Our target is the VirK protein: MPRLAPAALVATLFCTCALPAWASASLNTRAQVLAALKAGDDVSLSTDLSRCTPEQGTPPSQTRGGRHIDAYRITEDGTAAFSGSHFTVANDGKPIQQFMRYQLGADGSVRFTTYMYDLPGLQQRGPMLAYQCAINQGIRFHAD

We start from this 73-residue minibinder: DDALLDELSRKDDFVELDPPPPPISYAQFRDAMATIAAVQLRRAGSDDPALFRRMLARMMRETRAPYDRRFGQ

The site consists of VirK strands and their adjoining loops. The binder's second helix lies across a largely nonpolar patch formed by the target's Phe87, Val89, Pro95, Leu119 and Pro120, while a long binder loop runs past the target's Gln62, Arg67 and Asn91. Every structure and binding outcome here comes from computational prediction, with nothing measured. Each design is built on, and compared with, the best so far: the incumbent.

## Design 1

We begin with Asp18Glu, Pro21Val and Ile24Val in the binder's loop, where the original residues touch VirK's Gln62, Asn91 and Gly93, respectively. Ile36Leu joins them, changing a helix residue that rests on the target's Phe87, Thr88 and Pro95. Predicted binding is greatly reduced, and no reliable binding arrangement emerges. These mostly conservative swaps may disturb a close fit, but we cannot single one out.

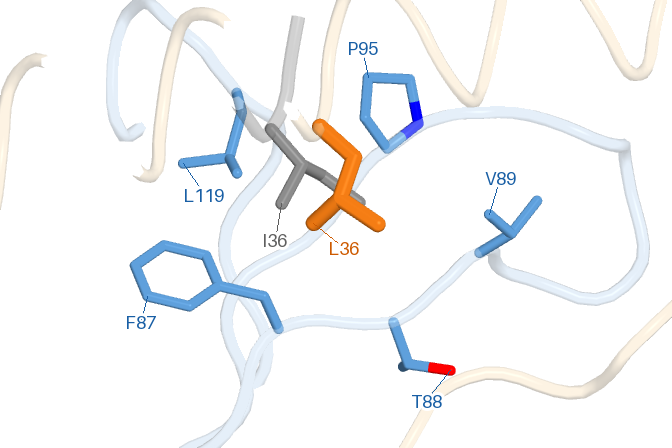
Ile36Leu is overlaid on the incumbent's pose beside VirK's Phe87, Thr88 and Pro95, with the old side chain gray, the new one orange and target residues blue. In every panel, a dashed line is a polar contact in that particular model; only those that persist from model to model count as bonds in the text.

## Design 2

Next come Val15Thr, Leu17Ser, Asp18Thr and Phe71Ile. The binder's Val15 and Leu17 graze VirK's Thr63, its Asp18 hydrogen-bonds to the target's Gln62, and its Phe71, in the third helix, sits against VirK's Val89. The result is sharply reduced predicted binding, with the binder's position uncertain. Losing the aspartate's bond or the aromatic packing could be responsible.

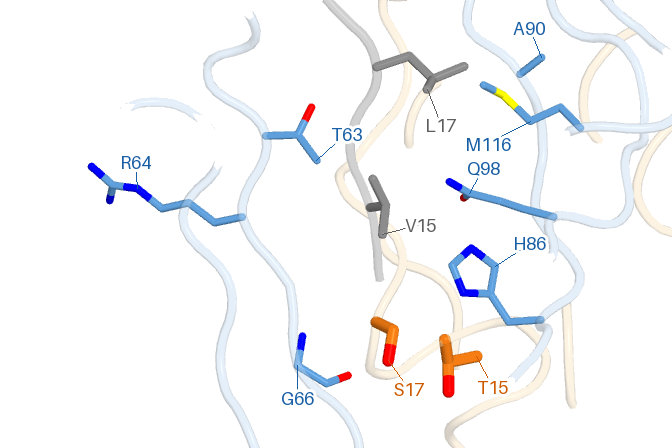
Leu17Ser and Val15Thr are placed on the incumbent's pose near VirK's Thr63 and Arg64.

## Design 3

Now consider Asp18Gln alone. This loop aspartate leans on VirK's Gln62 and hydrogen-bonds to its backbone. Predicted binding is greatly reduced, leaving no dependable complex to inspect. Glutamine is longer and neutral, so perhaps the starting loop needs a short carboxylate here, which would also fit the glutamate and threonine results.

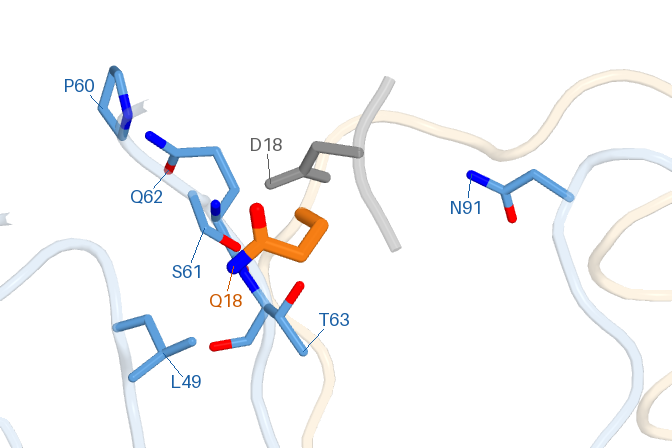
Asp18Gln is superimposed on the incumbent's pose beside VirK's Ser61, Gln62 and Thr63.

## Design 4

Glu16Lys and Leu17Gly change loop residues that only brush VirK's Thr63 and, for the glutamate, its Arg64. Together they leave predicted binding much reduced and the docking unresolved. Such light contacts explain little, though a positive charge near the target's arginine or a floppier backbone might be costly.

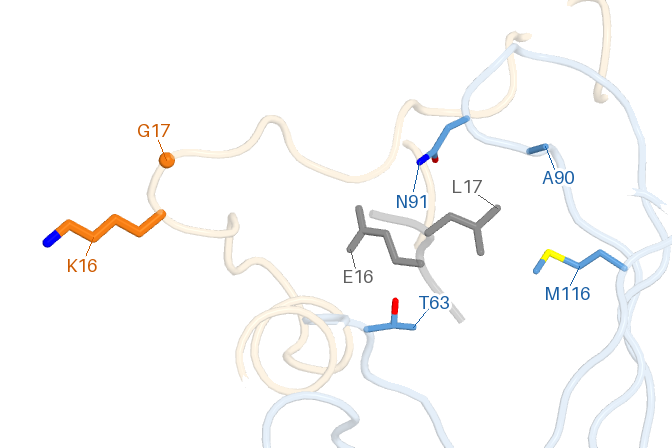
Leu17Gly and Glu16Lys appear on the incumbent's pose with VirK's Thr63, Ala90 and Asn91.

## Design 5

Let us turn to the second helix, with Ala32Leu and Met33Tyr. Both original residues contact VirK's Val89, and the alanine also meets its Pro95. Predicted binding is strongly reduced, and the binder finds no convincing placement. The larger side chains plausibly hold the helix off the target.

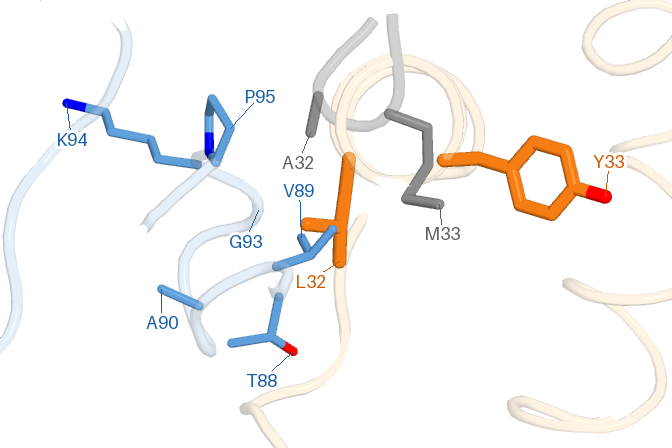
Ala32Leu and Met33Tyr are overlaid on the incumbent's pose near VirK's Val89 and Pro95.

## Design 6

Here Val15Thr is paired with Thr35Ile. The loop valine skims VirK's Thr63 and Arg64, while the helix threonine nestles among the target's Pro95, Leu119 and Pro120. We get greatly reduced predicted binding and no trustworthy pose. Isoleucine may be too bulky for that niche, but Val15Thr also appears in design 2 and could be at fault.

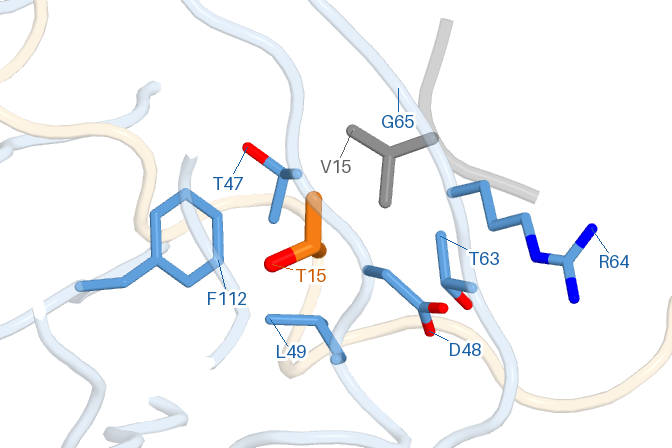
Val15Thr is set on the incumbent's pose beside VirK's Thr63, Arg64 and Gly65.

## Design 7

This design combines Phe14Gln, Pro21His, Ile36Tyr and Arg43Val. In the loop, the phenylalanine lightly touches VirK's His86 and residues 64 to 66, and the proline meets its Asn91. In the helix, the isoleucine rests on the patch around VirK's Phe87, and the arginine hydrogen-bonds to its Gln97. Predicted binding is severely reduced, with no clear way of docking. Crowding by the tyrosine and loss of the arginine's bond are both reasonable suspects.

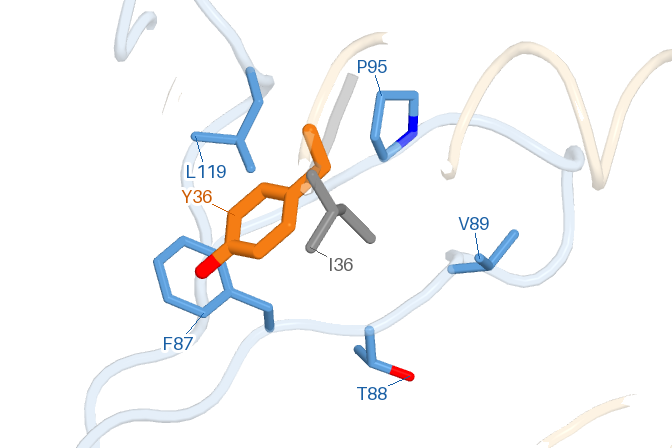
Ile36Tyr is laid onto the incumbent's pose by VirK's Phe87, Thr88 and Pro95.

## Design 8

Asp13Leu and Pro21Gly both fall in the loop. The aspartate grazes VirK's Gly65 and Gly66, and the proline lies against its Asn91. Predicted binding is improved, making this the new incumbent.

The binder's Leu13 now brushes a different VirK strand, Phe87 to Val89. Its Gly21 backbone hydrogen-bonds to the target's Asn91, which binder Leu17 also reaches. Meanwhile, binder Asp12 loses its salt bridge to VirK's Arg67, and binder Met33 leaves VirK's Val89. A nonpolar side chain and a freer backbone may let the loop resettle, though neither mutation can take the credit alone.

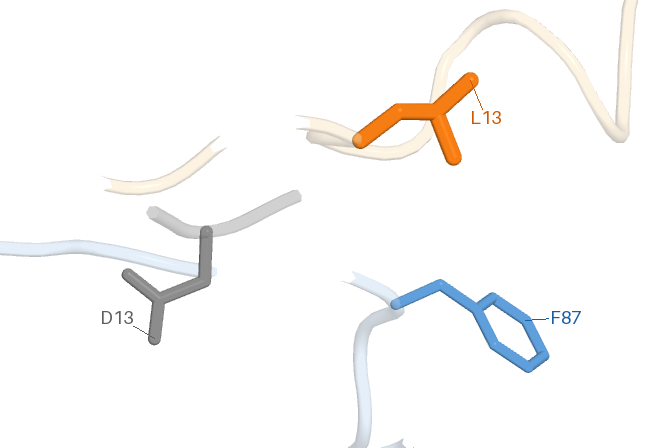
Asp13Leu is shown beside VirK's Phe87, with the old binder laid onto the new pose.

## Design 9

With both mutations carried forward, we add Gln28Arg in the second helix. The glutamine makes only glancing contact with VirK's Asp92 and Gly93. The outcome is improved predicted binding, so the arginine stays.

It hydrogen-bonds to the backbone of the target's Asp92, and its reach and positive charge probably suit that acidic spot. Elsewhere, the binder's Arg70 and Phe71 engage VirK's Val89, as in the starting design, while its Leu17 and Asp18 give up some contacts.

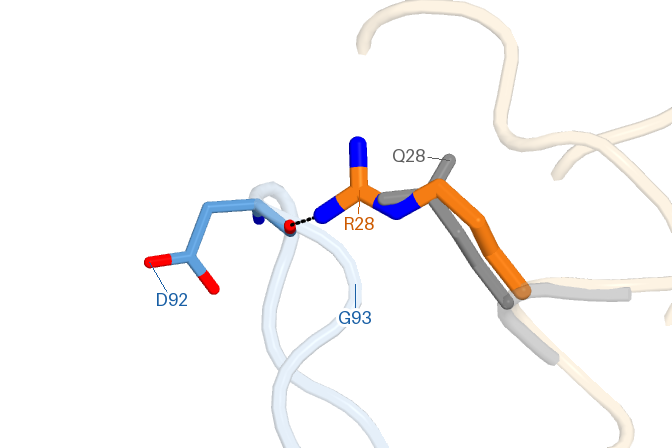
Gln28Arg is shown with VirK's Asp92 and Gly93.

## Design 10

What about Asp12Glu? In the incumbent, this loop aspartate rests on VirK's His86 and forms a backbone-to-backbone hydrogen bond with its Phe87. Predicted binding is reduced, and we keep the aspartate. Glutamate preserves the backbone bond but loses the histidine packing, suggesting that length matters even when charge is conserved.

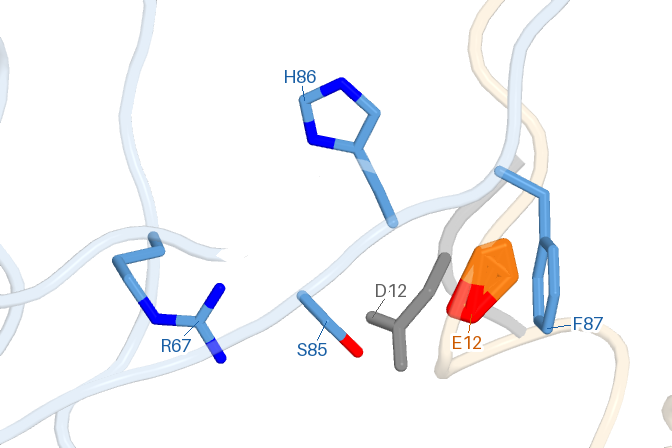
Asp12Glu appears among VirK's Arg67, His86 and Phe87.

## Design 11

Now we take Leu13Val, Asp31Arg, Gln40Met and Met55Phe together. The binder's Leu13 and Gln40 both touch VirK's Phe87, from the loop and second helix respectively, while its helical Asp31 and Met55 have no consistent target contact. Predicted binding is improved, and all four mutations enter the incumbent.

The new valine and methionine still meet VirK's Phe87, and binder Ile36 regains packing against the target's Thr88. Methionine may suit the aromatic ring better than polar glutamine does. The binder's Arg31 and Phe55 make no lasting contact, but could help indirectly.

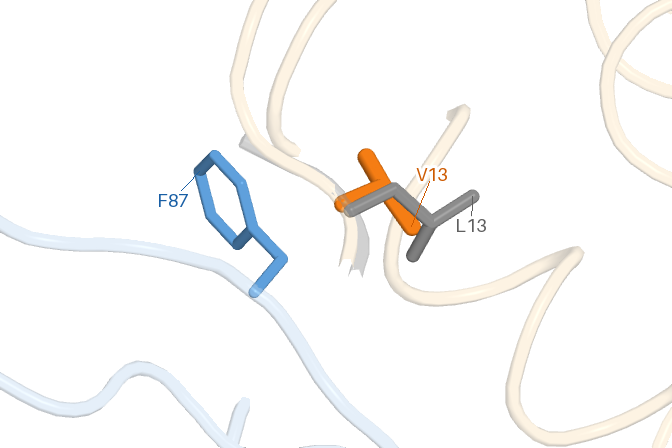
Leu13Val is shown next to VirK's Phe87.

## Design 12

Pro22Asp replaces a loop proline lying on VirK's Asn91, and Phe29Val replaces a helix phenylalanine lying on its Val89. This pair leaves predicted binding greatly reduced. Neither new residue keeps a steady contact, the binder shifts, and its Arg28 and Arg70 lose hydrogen bonds to the target. One or both of the original rings may hold those polar groups in register.

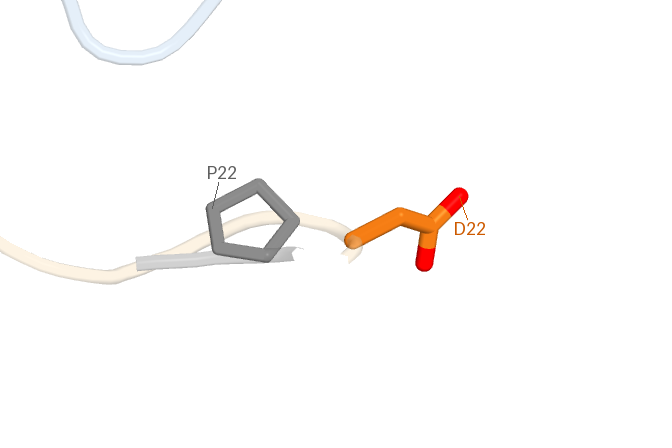
Pro22Asp is shown with the old binder laid onto the new pose and no VirK residue close enough to draw.

## Design 13

Consider Phe14Leu, Ile24Phe, Arg43Ile and Arg70Glu. The binder's Phe14 now rests on VirK's His86 and bonds through its backbone to the target's Phe87 and Thr88. Binder Ile24 touches VirK's Gly93, binder Arg43 bonds to VirK's Gln97, and binder Arg70, in the third helix, bonds to VirK's Thr88, Val89 and Asn91.

Predicted binding is drastically reduced, and no credible complex remains. Neither arginine's replacement can donate side-chain hydrogen bonds, which likely contributes, though the loop mutations may matter too.

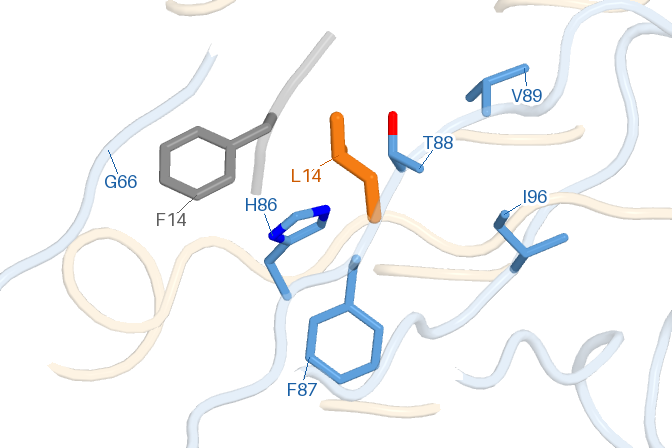
Phe14Leu is overlaid on the incumbent's pose near VirK's His86, Phe87 and Thr88.

## Design 14

Ala32Phe changes just the helix alanine facing VirK's Val89 and Pro95. We see greatly reduced predicted binding, without a settled pose. Taken with the leucine in design 5, this suggests that the helix sits too close to the target here for a large side chain.

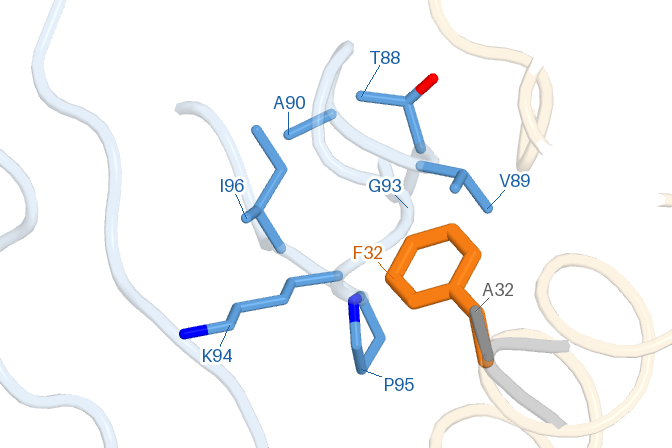
Ala32Phe is placed on the incumbent's pose beside VirK's Val89 and Pro95.

## Design 15

Back in the loop, we have Gly21Leu and Ile24Val. The glycine now only skims VirK's Asn91, and the isoleucine covers its Gly93. Predicted binding is heavily reduced, and the binder cannot be placed reliably. The loop may need glycine's flexibility, isoleucine's reach, or both. Design 1 also changes these positions together, so it cannot separate them.

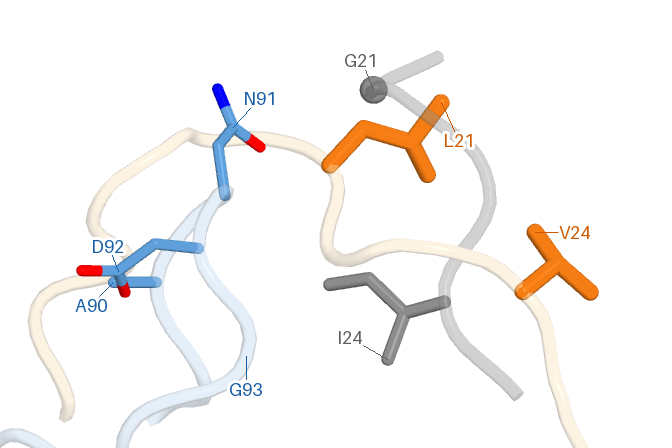
Ile24Val and Gly21Leu are superimposed on the incumbent's pose near VirK's Asn91 and Gly93.

## Design 16

Here the mutations are Asp12Ser, Ala32Asp, Ile36Glu and Met40Arg. In this incumbent, the loop aspartate forms a salt bridge with VirK's Arg67 and contacts its His86 and Phe87. The three helix residues together cover the target's Phe87, Thr88, Val89 and Pro95. Predicted binding is greatly reduced, with no well-defined complex. Burying charges against a nonpolar patch is a likely cause, perhaps compounded by removing the salt bridge.

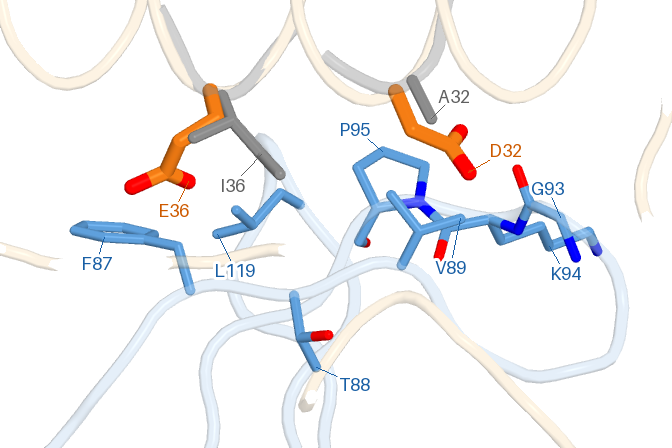
Ile36Glu and Ala32Asp appear on the incumbent's pose with VirK's Phe87, Val89 and Pro95.

## What VirK wants from a binder

The best overall is design 11: DDALLDELSRKDVFVELDPPGPPISYARFRRAMATIAAVMLRRAGSDDPALFRRFLARMMRETRAPYDRRFGQ

It differs from the start by Asp13Val, Pro21Gly, Gln28Arg, Asp31Arg, Gln40Met and Met55Phe. Its predicted binding is greatly improved, and its interface is modelled with confidence.

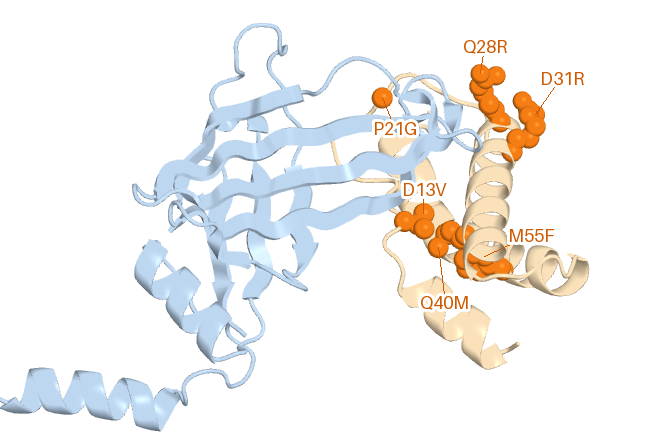
The whole final complex shows VirK in pale blue and the binder in pale orange, with side chains that differ from the start as orange spheres.

The predictions favor a closely fitting, uncharged helix face over VirK's Phe87, Val89, Pro95 and Pro120. The binder supplies it with Phe29, a small Ala32, Thr35, Ile36, Val39 and Met40, supported by Phe71. Around that face, they favor hydrogen-bonding arginines at binder positions 28, 43 and 70, reaching VirK's Asp92 backbone, Gln97 and the Thr88 to Asn91 stretch, respectively. Only the benefit of binder Arg28 is isolated by a single mutation.

In the binder's loop, the favored arrangement has a short, acidic Asp12 and an aromatic Phe14 pairing their backbones with VirK's Phe87, a nonpolar residue between them, and Gly21, Pro22 and Ile24 beside the target's Asn91 to Gly93 turn.

The predictions argue most directly against bulk at binder position 32, a longer acid at 12 and, in the starting design, glutamine at 18. Combined mutations also caution against charging the helix's contact face or stripping away the binder's Pro22 and Phe29.